Redesigning a minibinder against a CopM family metallochaperone

The starting design was a 70-residue minibinder with three helices, set against a CopM family metallochaperone from Hyphomicrobiales, or possibly one domain of that protein. All structures and changes in binding described here came from prediction, not measurement.

Target sequence: MAGMTGQGAMAGMQMGTPGGDQGVASLAMNAVNERMHREMAMEYTGNVDADFVRNMIAHHQGAVDMAKIEVAFGKDPKIRQLAEAVIKAQEEEIAMMRSWLTENARQ

Starting binder sequence: MSFKERLKALREKAKKELGDDPITLSLFNSLVEIKEEAPDEDEEKAISFLEKLLDALKEGYNERKRRKSQ

Co-folded model of the target and the binder:
Amino acid sequence: MAGMTGQGAMAGMQMGTPGGDQGVASLAMNAVNERMHREMAMEYTGNVDADFVRNMIAHHQGAVDMAKIEVAFGKDPKIRQLAEAVIKAQEEEIAMMRSWLTENARQ
Amino acid sequence: MSFKERLKALREKAKKELGDDPITLSLFNSLVEIKEEAPDEDEEKAISFLEKLLDALKEGYNERKRRKSQ
């Protein structure tokens, strides 16, 4: 292939380059999603409470970051308002879950 | 300059440029952390992305500040 520009379909095949829109908001969404999936792919211990909490902290952090992307770049006031509510509620839940984990996984 | 030192410089630049917009600043810092933790990350692509992200966030911050003055 003699792609002089390097911008054809082959450019989307580079390691670490996600498919879809390449704008900064879309790339941020992909990066947040990739971390969330990586962190949620943990080896479970069989302690259901601790496994749930660790998994849900990762899930909620991803949701909060995606909602922050909406607040920063989104234009629809109804969706931005939803995102603000997601941030508030899920940051409170993350704090509770981290506190529980500190008290119960210190061993 | 190491990757971690470049990321630290970007965090410091974001603190200056995004001012007192805690949601926007916290978003940028989250993305820096994501790129710092990512396995097999192309360091130059990560820096380029973060620089473009900061520029875009700064434009949005300045736009919101302009609207408040109206």
């Amino acid at each position: 292939m003699a792609g002089m520009t390097g911008q054809g379909a082959m450019a989307g095949m580079q390691m670490g380059t996600p498919g879809g829109d390449q704008g900064v908001a879309s790339l941020a969404m992909n990066a947040v999603n990739e971390r969330m999936h990586r962190e949620m792919a943990m080896e479970y211990t069989g302690n259901v409470d601790a496994d749930f909490v660790r998994n849900m902290i990762a899930h909620h952090q991803g949701a909060v970051d995606m909602a922050k992307i909406e607040v920063a770049f989104g234009k629809d006031p109804k969706i931005r308002q939803l995102a603000e509510a997601v941030i508030k509620a899920q940051e409170e839940e993350i704090a509770m879950m981290r506190s529980w984990l500190t008290e119960n996984a210190r061993q | 300059m190491s990757f971690k030192e470049r990321l630290k410089a970007l965090r410091e630049k974001a603190k200056k440029e995004l001012g007192d917009d805690p949601i926007t600043l916290s978003l940028f810092n989250s993305l820096v952390e994501i790129k710092e933790e990512a396995p097999d990350e192309d360091e130059e692509k990560a820096i380029s992305f973060l620089e473009k992200l900061l520029d875009a966030l700064k434009e949005g911050y300045n736009e919101r500040k302009r609207r408040k003055s109206q």

The binder lay on a helical face of the target. From its second helix, I23, L27, L31 and I34 packed against a strip that included the target's V71, K68, I69, A28 and V32. Binder S26 and S30 hydrogen-bonded to target K68 and D65, respectively, while binder E33 and E37 formed salt bridges with target R35. In the third helix, F49 rested on the target's L27 and A28, and L53, A56 and L57 gathered around its F73. Each step was judged against the current lead, initially this design, and all replacements were in the binder.

The first step replaced I with V at position 23 and F with R at 49. Predicted affinity decreased sharply. The shorter valine kept target K68 but no longer reached V71. Arginine hydrogen-bonded to the backbone of target G16 but gave up A28, and the new bond probably could not repay the lost nonpolar packing.

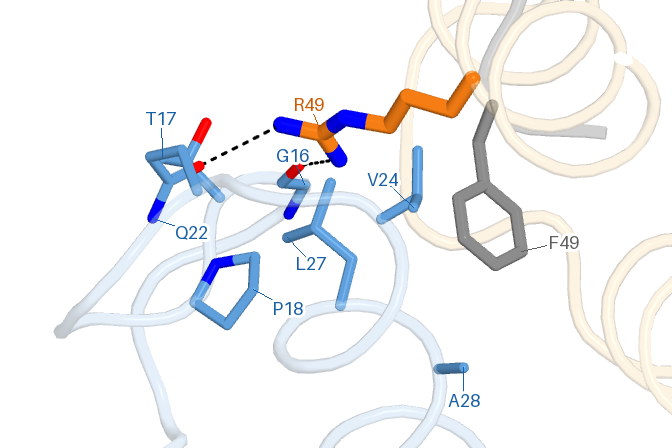
F to R at position 49 near target G16, L27 and A28, with the old side chain gray, the new one orange and the target's residues blue. The close-ups each come from a single predicted structure, whose polar contacts are dashed; the text counts only contacts that most of the models share.

Next came P to Y at position 39, in a loop, and K to L at 45, in the third helix. The variant ranked about level with the current lead and was not kept. Proline had touched target R38, and lysine had grazed Q14, M15 and T17. Neither new residue held a steady contact, so the old ones seemed dispensable.

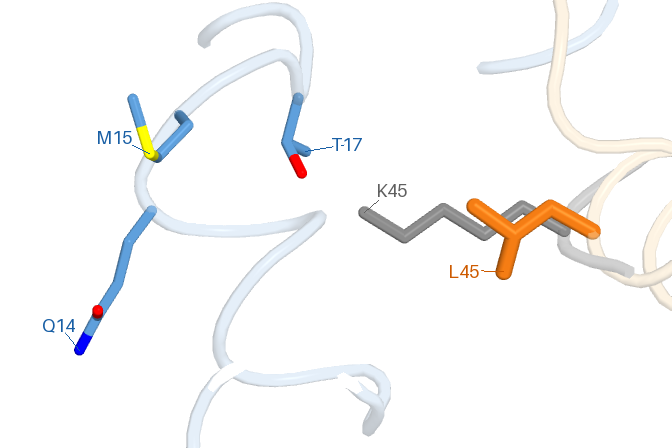
K to L at position 45, with target Q14, M15 and T17.

With I to D at position 23 and K to I at 52, the design came out behind in the prediction. Isoleucine 52 settled against target V24, which lysine had only brushed, but aspartate 23 lost V71. It stayed against target K68 without forming a salt bridge, suggesting that this site suited nonpolar packing on the lysine's stem better than an opposite charge.

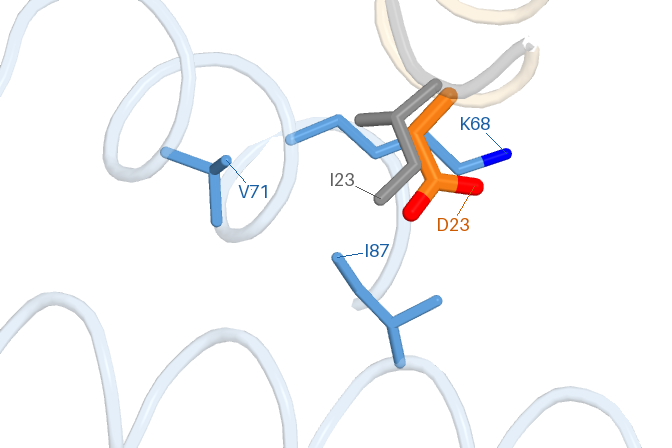
I to D at position 23, with target K68, V71 and I87.

Changing L to K at position 31 and R to D at 64 was computed to be strongly unfavorable. The binder could no longer be placed reliably. Leucine had covered target A28, where a charge would plausibly be costly to bury, although the change at 64, beside target V71 and A72, may also have mattered.

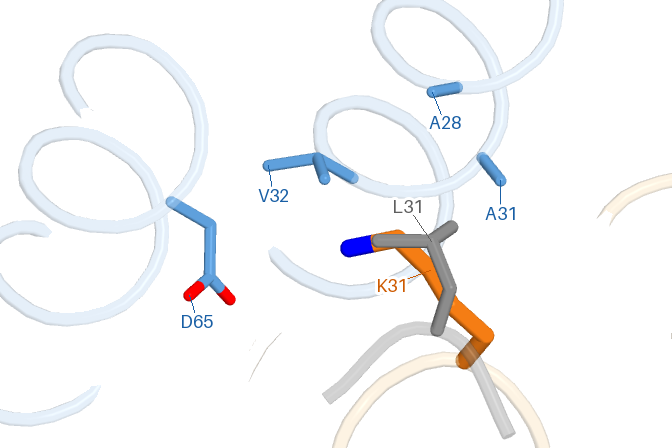
L to K at position 31, laid onto the earlier pose, with target A28, A31 and V32.

The pairing of L to S at position 53 with R to H at 64 scored below the current lead. The small, polar serine abandoned target F73, and histidine merely skimmed R80. Binder A56 picked up target V24, but uncovering the aromatic ring likely cost more.

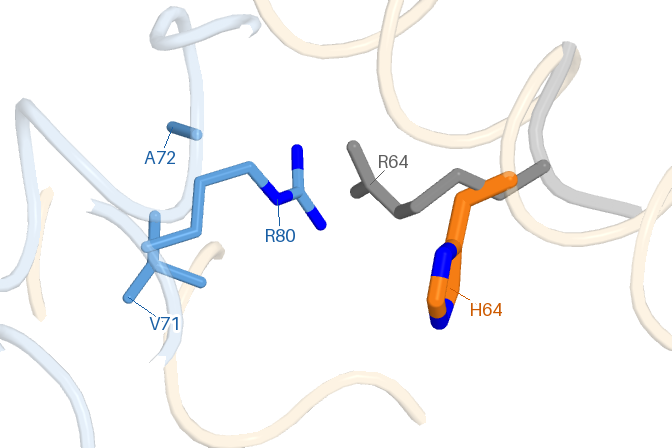
R to H at position 64, with target V71, A72 and R80.

P to L at position 39 and K to I at 45 left predicted affinity essentially unchanged, and the current lead stayed. The contact with target R38 again disappeared, and neither hydrophobic side chain found a lasting partner.

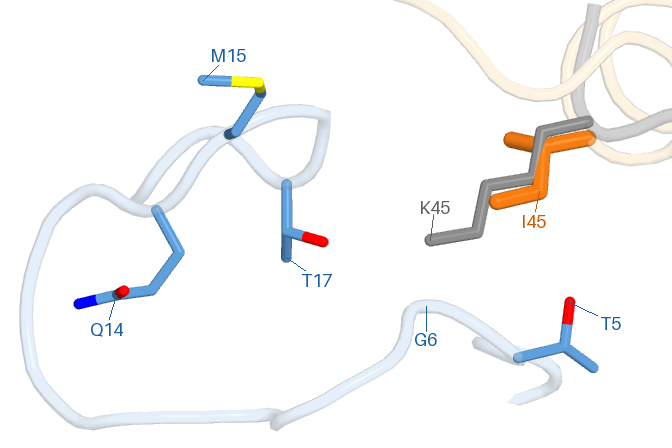
K to I at position 45, with target Q14, M15 and T17.

A step combining E to P at position 37 with L to Q at 57 ranked lower. Proline removed a salt bridge to target R35 and may have disturbed the helix, since it cannot donate a backbone hydrogen bond. Glutamine still met target F73, but offered a more polar surface. Either could account for the decline.

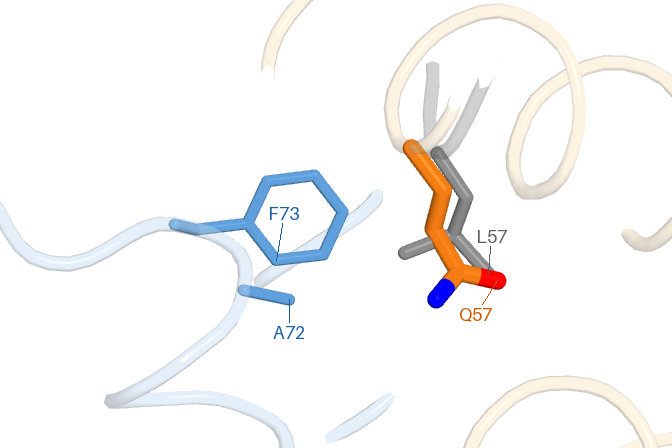
L to Q at position 57, with target A72 and F73.

After L to Q at position 27 and I to R at 34, predicted affinity fell steeply, and no dependable pose remained. Leucine had packed against target K68 and I69, and isoleucine against A31, V32 and R35. Both nonpolar patches presumably suffered, and the arginine may also have been repelled by R35.

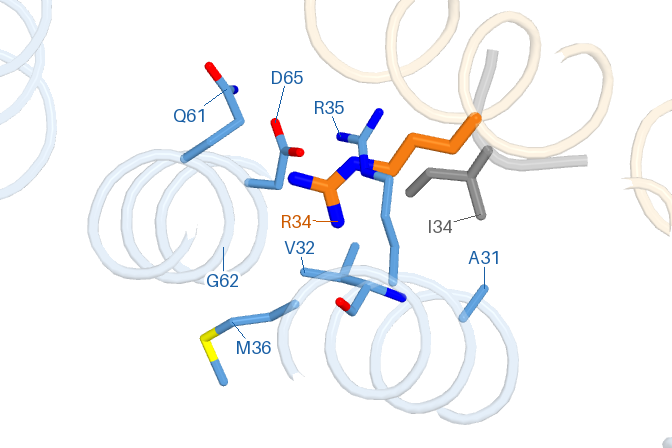
I to R at position 34, laid onto the earlier pose, with target A31, V32 and R35.

T to I at position 24, together with G to I at 60, came out ahead in the prediction and became the current lead. Residue 24 had no steady target contact before or after. At 60, isoleucine supplied a side chain where glycine had none and packed on target A72 and F73, while binder R64 gained a hydrogen bond to the backbone of V71. Filling that space was the likelier cause, though the replacements were not separated.

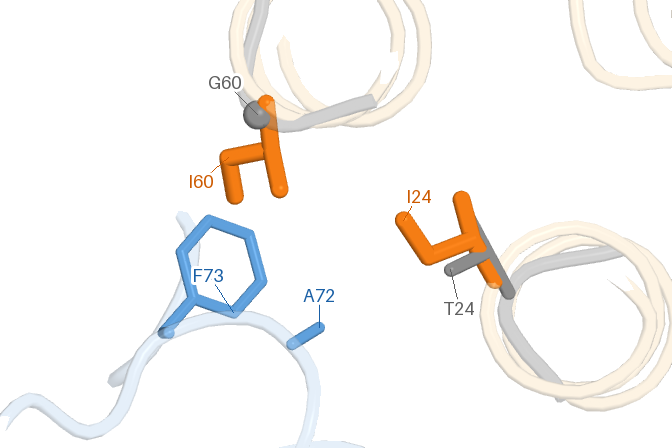
G to I at position 60 and T to I at 24, with target A72 and F73.

On this new background, L to E at position 27 and L to Q at 53 scored far below the current lead. The complex lacked a trustworthy arrangement. The leucines had covered target K68 and I69 on one side and V24 and F73 on the other, and polar groups probably could not stand in for them, even with K68 close to the glutamate.

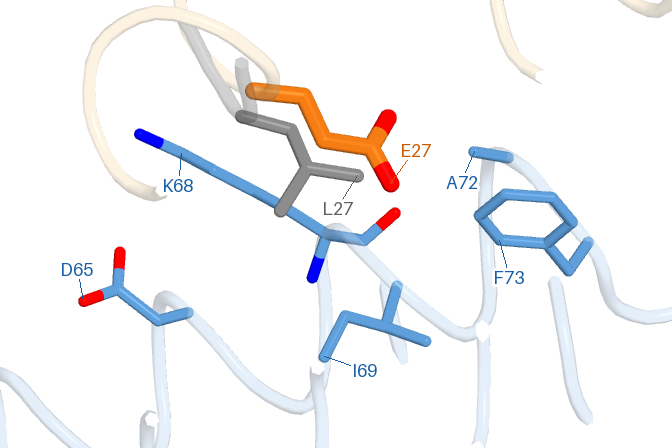
L to E at position 27, laid onto the earlier pose, with target K68, I69 and F73.

Replacing L with V at both 31 and 53 ranked much lower. Valine 31 fell short of target A28, valine 53 kept V24 but lost F73, and binder F49 slipped off V24. Both replacements were hydrophobic, so reach appeared to matter as well as chemistry.

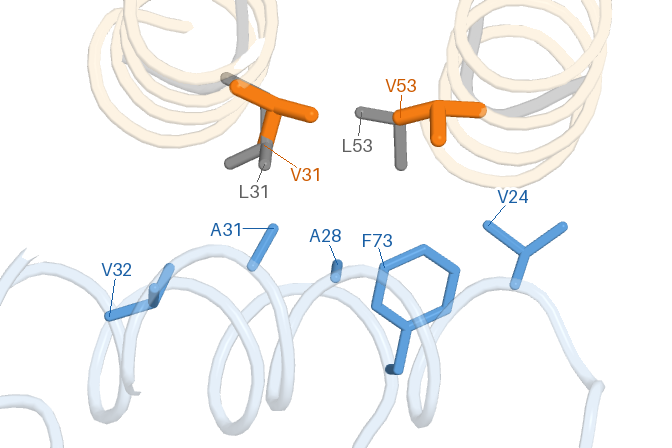
L to V at positions 53 and 31, with target V24, A28 and F73.

S to K at position 30 with I to L at 60 decreased predicted affinity. Lysine traded the serine's hydrogen bond to target D65 for simple packing and brought its positive charge near R35, a possible penalty. Leucine 60 held target F73 but not A72, and binder L53 lost V24.

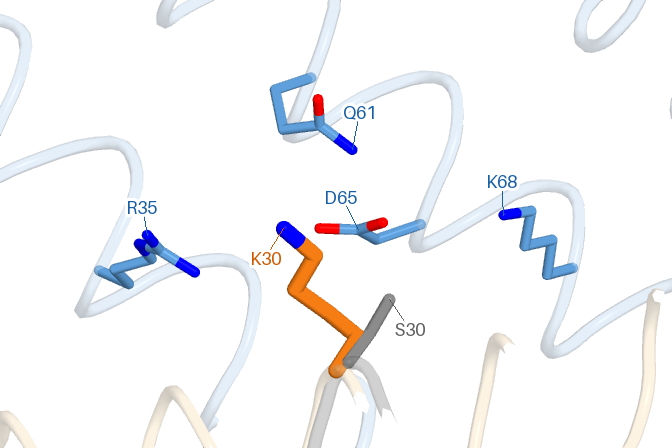
S to K at position 30, with target R35, D65 and K68.

For E to D at position 33 and K to T at 45, the prediction was about even, and neither was adopted. The shorter aspartate lost the salt bridge to target R35, and threonine lost a faint touch on T17. That bridge apparently added little, perhaps because it was exposed to water.

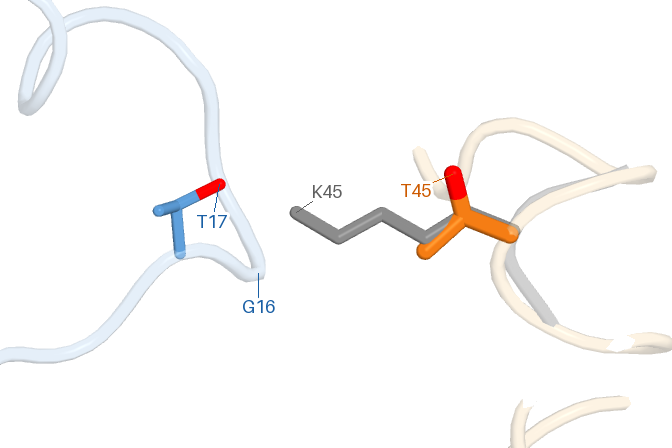
K to T at position 45, with target G16 and T17.

S to D at position 26 and I to L at 60 were computed to be unfavorable. Aspartate lay against target K68 without the serine's hydrogen bond. Leucine this time touched both A72 and F73. It had now appeared in two lower-ranked variants, hinting at a preference for isoleucine's shape, but each had also lost a serine hydrogen bond.

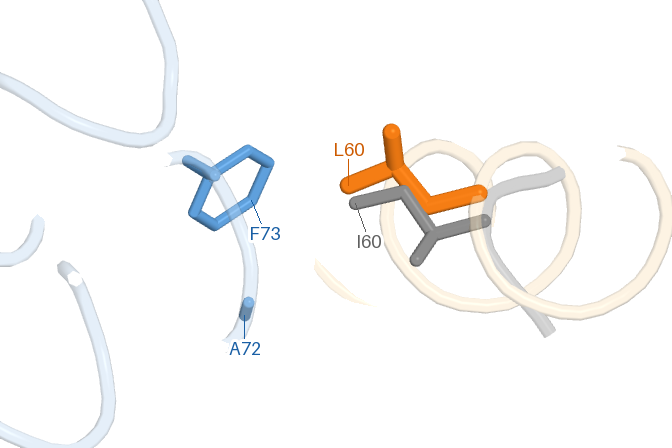
I to L at position 60, with target A72 and F73.

With L to V at position 18 and S to D at 30, predicted affinity increased, and the variant took over as the current lead. Residue 18, in the first helix, made no steady target contact in either form. Aspartate 30 exchanged the hydrogen bond to target D65 for a salt bridge with K68. This plausibly outweighed the like charge of D65, although an indirect effect of valine 18 could not be excluded.

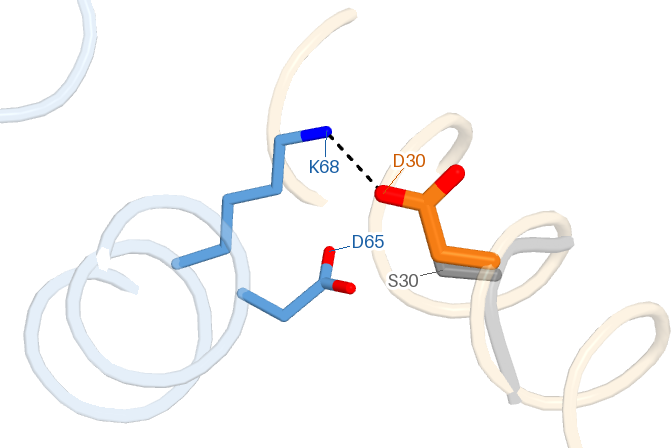
S to D at position 30, with target D65 and K68.

I to F at position 23 and I to L at 34 ranked below the current lead. Phenylalanine added target A72 to its contacts, and leucine kept the same partners. However, binder I60 lost target F73, R64 lost its hydrogen bonds to the backbone of V71 and A72, and binder R67 came near the like-charged target R80. The bulky ring may have pushed the third helix aside.

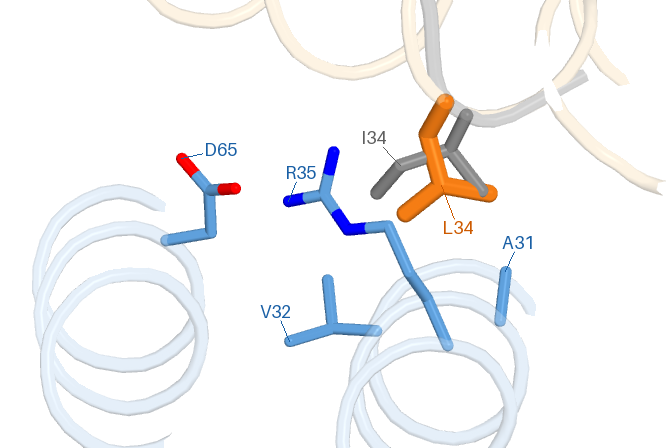
I to L at position 34, with target A31, V32 and R35.

K to E at position 13 and K to D at 45 scored roughly the same as the current lead and were set aside. Neither position held a steady target contact before or after, consistent with the tolerance of both charge reversals.

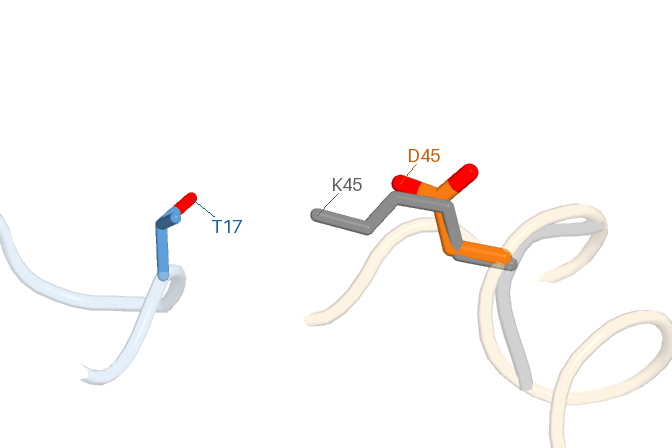
K to D at position 45, with target T17.

The best design overall therefore carried L to V at 18, T to I at 24, S to D at 30 and G to I at 60, and ranked far above the start, with a confidently predicted interface.

Final binder sequence: MSFKERLKALREKAKKEVGDDPIILSLFNDLVEIKEEAPDEDEEKAISFLEKLLDALKEIYNERKRRKSQ

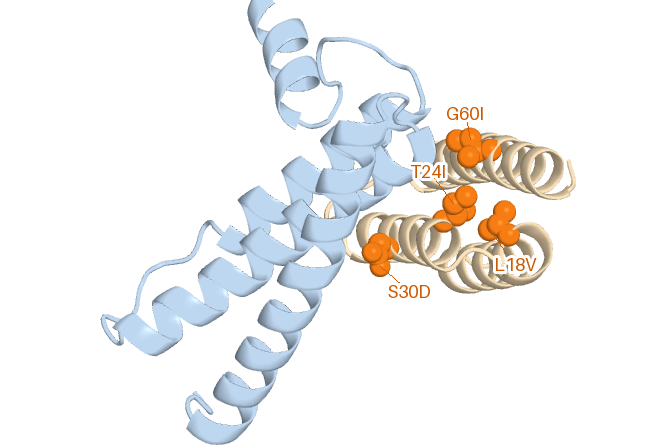
The final complex, with the target pale blue, the binder pale orange and the side chains that differ from the start as orange spheres.

Since replacements always came in pairs, preferences at single positions remained inferences. The predictions favored a well-fitted nonpolar face on the binder: isoleucine at 23 and 34, leucine at 27 and 31, and phenylalanine at 49, with L53, A56, L57 and I60 surrounding target F73. At the polar edge, they favored serine at 26 and aspartate at 30 beside target K68, glutamate at 37 for R35, and arginine at 64 for the backbone of V71 and A72. Binder positions 13, 33, 39 and 45 tolerated the replacements tried. The predictions argued against polar or charged groups in the nonpolar face, shorter side chains at 23, 31 and 53, extra bulk at 23, and a positive charge at 30.